The target was a DUF4174 domain-containing protein from Rhodobacterales.

Target sequence: MTLATLAVLVLTGFSPASLAAQDLVEVVSEPTGTELSTLTVLERWRSDPGTIFDASEINMTDLVYVARPVIVFADSPADPLFDRQIALLNADLSGLALRDVIIIADTDPAARSVVRQEYRPRGFTLLLIDRDGRITQRKPAPWDVRELTRAIDKTPSRLQDIRETGALPR

Starting binder sequence: SAEELIKIVEALLSDENIPEDARITLKWMLRDLRRMEASEDEMDEEDFEQRLEIAARALIVVMRYIEQWKREQQQ

The predicted pose of the binder on its target:
């Protein structure tokens, strides 16, 4: 059973020549190696939500509607702001996990990860991305978990989640 | 269009044999798609289309996950 083939046909609605639909088919249909890695990433994240993933193993599209990415960019793994940010995140992993946060790090600009090319950070950069893929915070300095959770809790998606907690199994 | 994506998501949610984490993802996707459809007149057209493309890509990812999960259940 090939749901992906059916999805492409139904998404286009037999609408011909949608460049966006063709781009989606190409991205998803082409063997990038990221599809299997993404499923492994989600399994690892669900097993241990405090895991810090390297940006090279992440496809951001796979996280949309699944998680709230917190991305930590630095120009070097030796950047003291990076060390501080990681320590701050580790101080309350349960608060982040409650909000479906997935932690992603990129300390190697030379690798030119897809994530780094998409967000184009300069120096230390902290991004908070909402469940729908929108950037809600872009900070040049570390934030602690309280600052992150306060920013998350003000988003429409989090307010909606709180209103509808009885509709979700968790 | 948002209407087409909503119909696909609703069809997938009607399937009782899908993994629970996929069901949760589909429910979030449906809520966002319905919100987008309801606020289309208030949104910038380019932003609306970009968000719709993101949702469509996410839908393809979850459909592949369901397919792989079903294949593994048959082994």
């Amino acid at each position: 059973m090939t749901l992906a083939t059916l999805a492409v046909l139904v998404l286009t609605g037999f609408s011909p020549a949608s460049l966006a639909a063709q781009d989606l088919v190409e991205v998803v249909s082409e063997p990038t190696g990221t599809e299997l890695s993404t499923l492994t990433v989600l399994e690892r994240w669900r097993s241990d939500p405090g895991t810090i993933f390297d940006a090279s193993e992440i496809n951001m599209t796979d996280l949309v509607y699944v998680a709230r990415p917190v991305i930590v960019f630095a120009d070097s793994p030796a950047d003291p702001l990076f060390d501080r940010q990681i320590a701050l995140l580790n101080a309350d992993l349960s608060g982040l996990a409650l909000r479906d946060v997935i932690i992603i790090a990129d300390t190697d600009p030379a690798a030119r990860s897809v994530v780094r090319q998409e967000y184009r950070p300069r120096g230390f950069t902290l991004l908070l991305i909402d469940r729908d893929g929108r950037i809600t915070q872009r900070k040049p300095a570390p934030w602690d978990v309280r600052e992150l959770t306060r920013a998350i809790d003000k988003t429409p998606s989090r307010l909606q989640d709180i209103r509808e907690t009885g509709a979700l199994p968790r | 269009s948002a209407e087409e994506l909503i119909k696909i998501v609703e069809a997938l949610l009607s399937d009782e044999n899908i993994p629970e984490d996929a069901r949760i993802t589909l429910k979030w996707m449906l809520r966002d798609l319905r919100r987008m459809e309801a606020s289309e007149d208030e949104m910038d057209e380019e932003d609306f289309e970009q968000r719709l493309e993101i949702a469509a890509r996410a839908l393809i990812v979850v459909m592949r996950y369901i397919e792989q999960w079903k294949r593994e259940q048959q082994q």

Every structure and every effect reported here was computed rather than measured.

## Trial 1: R51Q

R51Q removed a positive charge from the binder's third helix. The starting design had no reliable docking position, so Arg51 had no assignable partners. The predicted outcome was a decline in binding. The variant also lacked a clear placement, leaving the loss unexplained, and the starting design remained the incumbent.

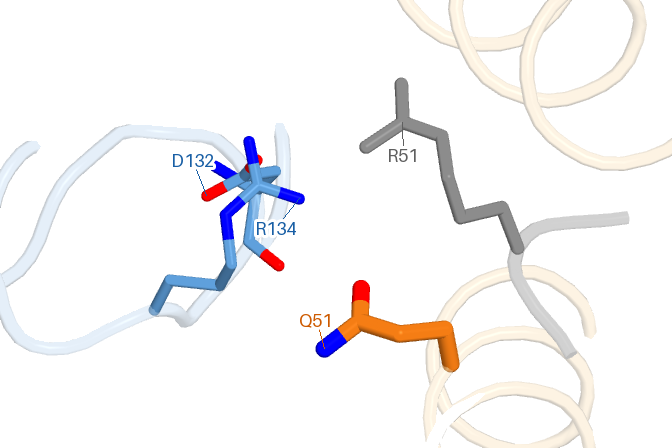
R51Q near target Asp132 and Arg134, with the old side chain in gray, the new one in orange and target residues in blue. Dashes in these pictures mark polar contacts in a single prediction; a bond that most other predictions lack is treated as absent in the text.

## Trial 2: I8M and D32I

I8M in the first helix was paired with D32I in the second, neither original residue having known contacts. Binding was expected to fall. With the complex still undefined, the cost could not be assigned to either mutation, and both were discarded.

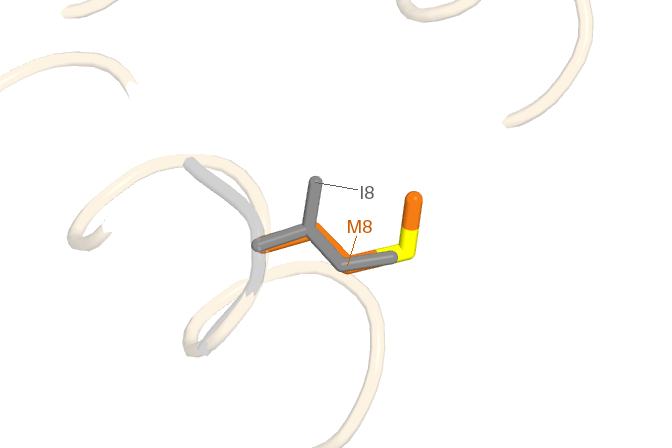
I8M in the superposed designs, with no target residue close enough to be drawn.

## Trial 3: E53Y

E53Y put an aromatic ring in place of a third-helix carboxylate with no established partner. Versus the incumbent, the variant was predicted to bind about equally well. No dependable binding mode emerged, and Glu53 was retained.

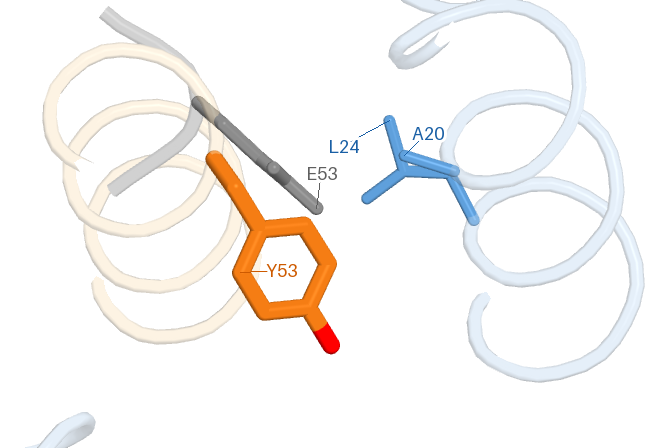
E53Y with target Ala20 and Leu24.

## Trial 4: R57K and E67A

R57K and E67A altered two charged residues of the third helix, whose contacts were likewise unknown. Predicted binding was essentially unchanged. The binder's placement stayed uncertain, and neither mutation was kept.

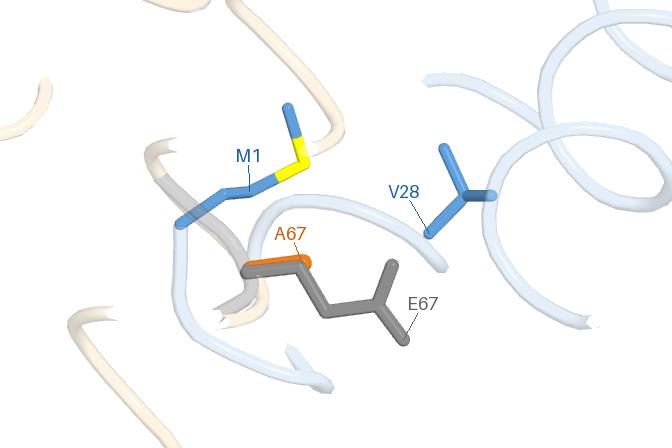
E67A in the superposed designs, with target Met1 and Val28.

## Trial 5: D47E

D47E added one methylene to an acidic third-helix residue with no identifiable partner. Binding was expected to rise. The binder now docked in a defined orientation, with Glu47 forming a salt bridge to target Arg134. The longer side chain probably brought the carboxylate within reach of that arginine, and the variant became the incumbent.

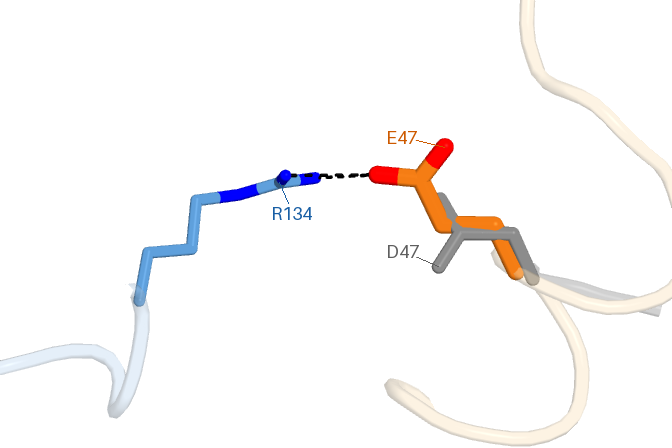
D47E in the superposed designs, with target Arg134.

## Trial 6: D21E

D21E lengthened a second-helix aspartate that lay against target Arg46 and formed a salt bridge with it. The variant was predicted to bind about as well as the incumbent. Glu21 still touched Arg46, but the binder shifted, losing both this bridge and one between binder Arg51 and target Asp132. Neither ion pair therefore seemed indispensable, although Asp21 was retained.

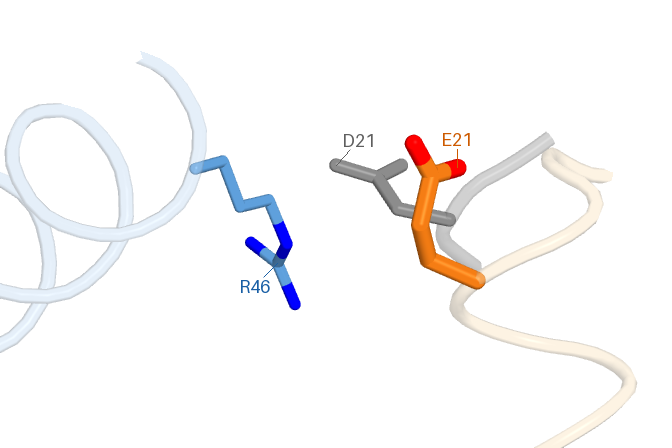
D21E with target Arg46.

## Trial 7: R51M

R51M substituted an uncharged side chain for Arg51, which paired with target Asp132 and rested against target Arg134 despite their like charges. The predicted outcome was a steep decline. The variant no longer docked reliably and was discarded. Since glutamine had also fared worse here, arginine's combination of length and charge probably mattered, even if its salt bridge alone could be spared.

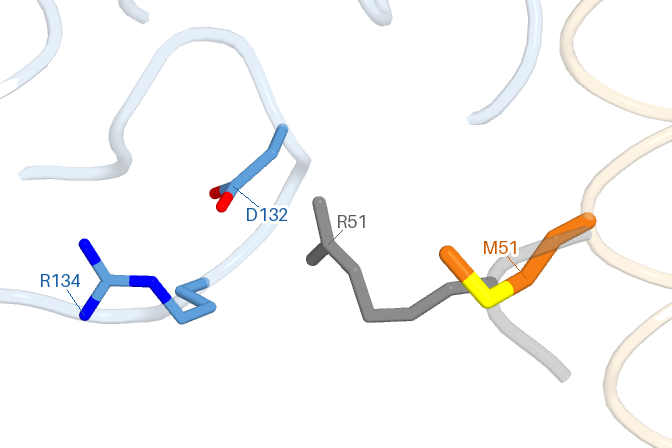
R51M with target Asp132 and Arg134.

## Trial 8: A55G

A55G removed a third-helix methyl group that only grazed target Tyr65. Binding was expected to fall, and the orientation of the complex became uncertain. Glycine may have cost both this small contact and some helical stability, so Ala55 stayed.

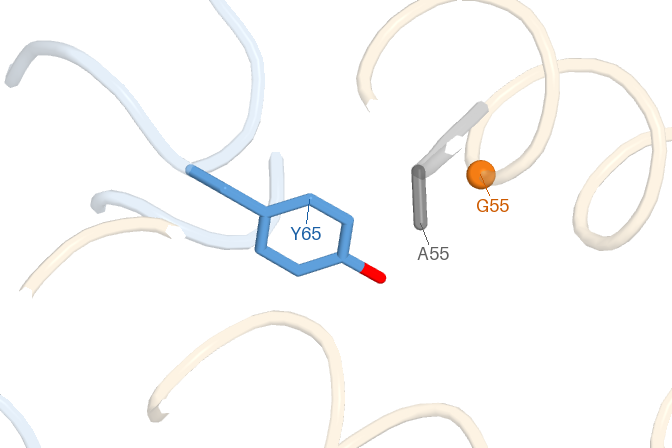
A55G with target Tyr65.

## Trial 9: T25Q

T25Q replaced a second-helix threonine that sat against target Tyr65 and Val66. The variant was predicted to bind better than the incumbent. In a shifted arrangement, Gln25 kept both contacts and added a hydrogen bond to the backbone of target Val64. Its longer, flexible side chain plausibly reached a loop backbone group that threonine could not, and the mutation was carried forward.

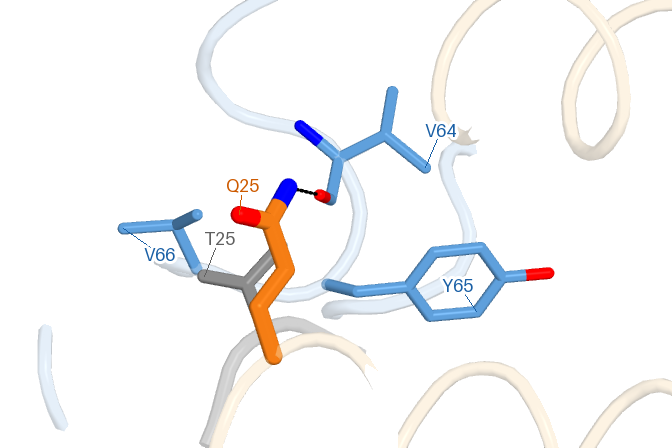
T25Q with target Val64, Tyr65 and Val66.

## Trial 10: R31K and M63W

R31K was combined with M63W. Arg31, in the second helix, contacted target Gln160 and formed a salt bridge with target Glu164, whereas Met63, in the third, had no persistent partner. The predicted outcome was a large decline, with no trustworthy placement remaining. Tryptophan's bulk or lysine's shorter reach could have been responsible, but the effects were inseparable, and both mutations were dropped.

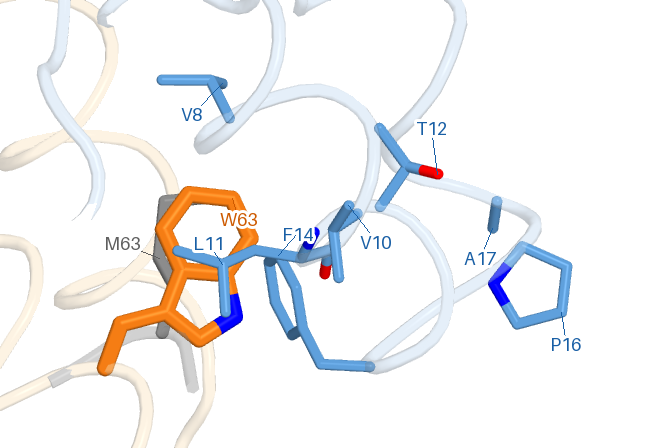
M63W with nearby target residues, including Leu11, Phe14 and Pro16.

## Trial 11: Q68A

Q68A truncated a glutamine late in the third helix that just brushed target Leu39. Binding was expected to fall sharply. The defined binding mode disappeared, which so marginal a contact did not explain, and Gln68 was kept.

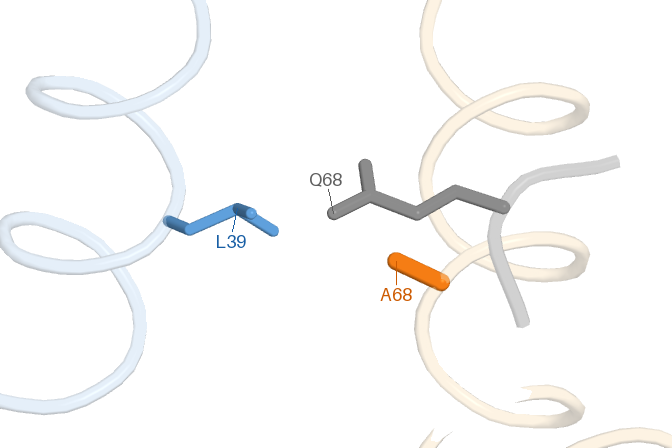
Q68A with target Leu39.

## Trial 12: E53N

E53N shortened and neutralized Glu53, which made no lasting contact with the target. The variant was predicted to bind worse than the incumbent and was set aside. The binder shifted, but Asn53 found no partner either. Asparagine's low helix propensity offered a possible reason, consistent with the earlier tolerance of tyrosine.

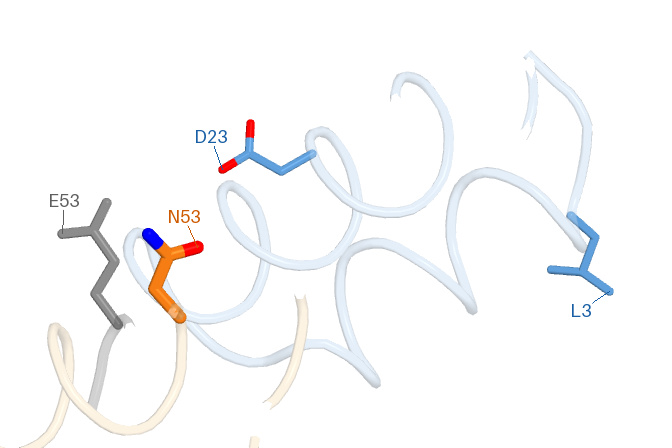
E53N with target Leu3 and Asp23.

## Trial 13: S1W

S1W placed a large aromatic group at the binder's N-terminus, where Ser1 had no consistent target contact. The predicted outcome was a severe decline. The variant could not be positioned with confidence, for reasons the contacts did not reveal, and the incumbent stood.

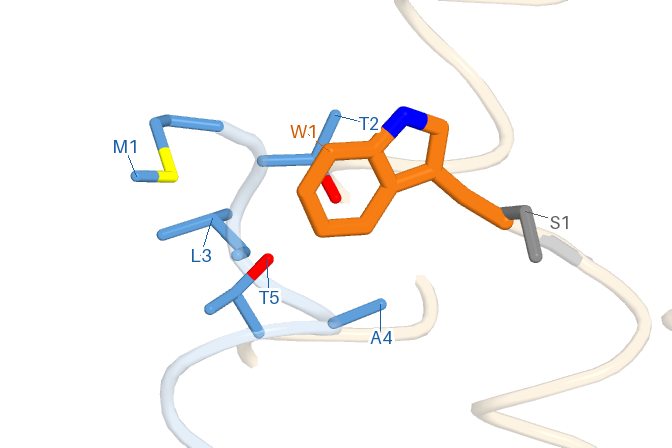
S1W in the superposed designs, with target Met1 through Thr5.

## Trial 14: W28N

W28N exchanged a broad second-helix ring for a small amide. Trp28 had spanned target Tyr65, Arg131, Ser157, Gln160 and Asp161. Binding was expected to rise substantially. Asn28 lay against Tyr65 and Arg131, hydrogen bonding to the backbone of the former and also to the latter. The binder moved, bringing its Arg35 against target Pro156. This largely polar pocket apparently suited a compact hydrogen-bonding group better than a bulky ring, and the variant became the incumbent.

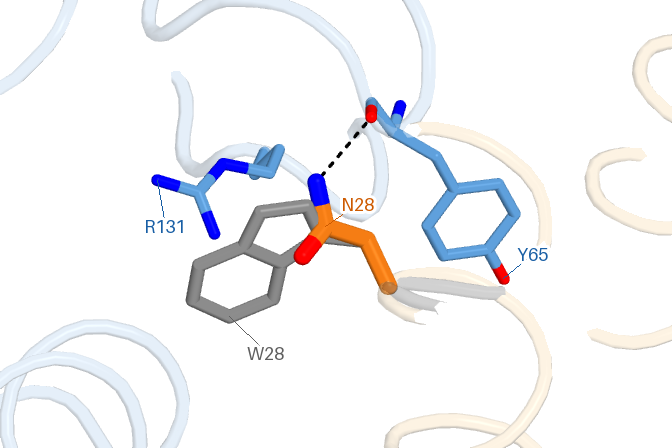
W28N in the superposed designs, with target Tyr65 and Arg131.

## Trial 15: S1G and R31D

S1G trimmed the terminal serine, which had no stable partner, while R31D reversed the charge of a residue that touched target Gln160 and paired with target Glu164. The variant was predicted to bind better than the incumbent, and both mutations were kept. Gly1 gained no steady contact, and Asp31 still touched Gln160 but sat near the like-charged Glu164. As the binder shifted, its Asn28 stopped packing against target Arg131 while keeping the hydrogen bond. These contacts did not explain the gain, and neither mutation could be credited alone.

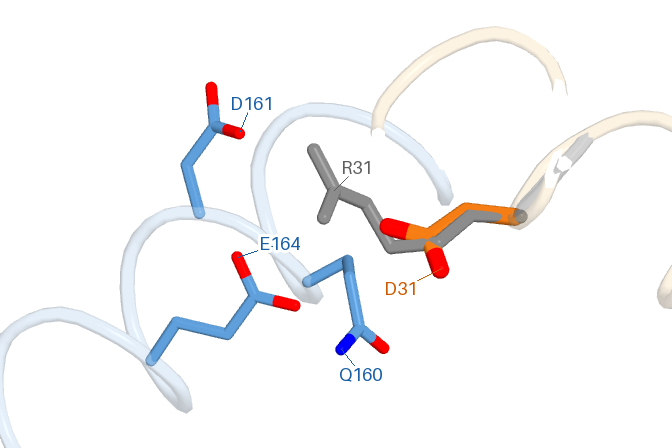
R31D with target Gln160, Asp161 and Glu164.

## The final design

The best design carried S1G, T25Q, W28N, R31D and D47E. It had a confidently modelled interface and was predicted to bind far better than the starting design.

Final binder sequence: GAEELIKIVEALLSDENIPEDARIQLKNMLDDLRRMEASEDEMDEEEFEQRLEIAARALIVVMRYIEQWKREQQQ

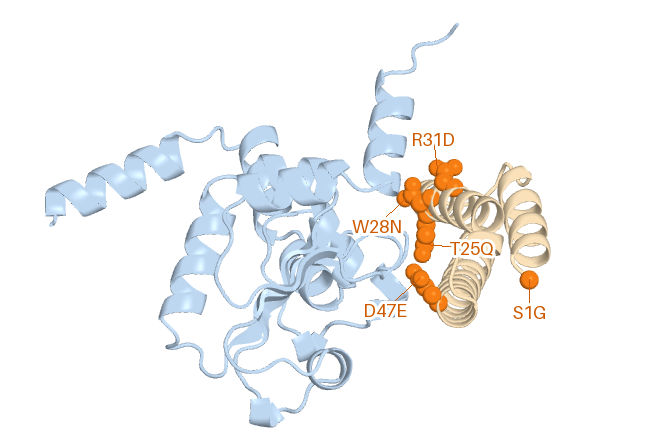
The final complex, with the target in pale blue, the binder in pale orange and side chains differing from the start as orange spheres.

## What the target favored

The predictions favored an interface centered on the target loop from Val64 to Val66. Binder Gln25 and Asn28 supplied amides that hydrogen bonded to its backbone, with Asn28 also engaging target Arg131. Binder Met29, Ile54, Ala55 and Ala58 provided nonpolar cover for Val64 and Tyr65, and binder Asp32 hydrogen bonded to Tyr65.

Around this center, the modelled complex paired binder Asp21 with target Arg46 and binder Arg51 with target Asp132, while binder Asp31 and Arg35 rested on target Gln160 and Pro156, respectively. Position 21 accepted either acidic residue, and position 31 did not require a positive charge, at least alongside Gly1. Glutamate was preferred to aspartate at position 47, although its bridge to target Arg134 was not among the final contacts.

The predictions argued against a bulky ring at binder position 28, glutamine or methionine at 51, and glycine at 55. They also disfavored Trp1, Asn53 and Ala68 in the binder, all at positions with little or no target contact. Above all, they favored amides able to reach the target loop's backbone, flanked by nonpolar side chains against Val64 and Tyr65.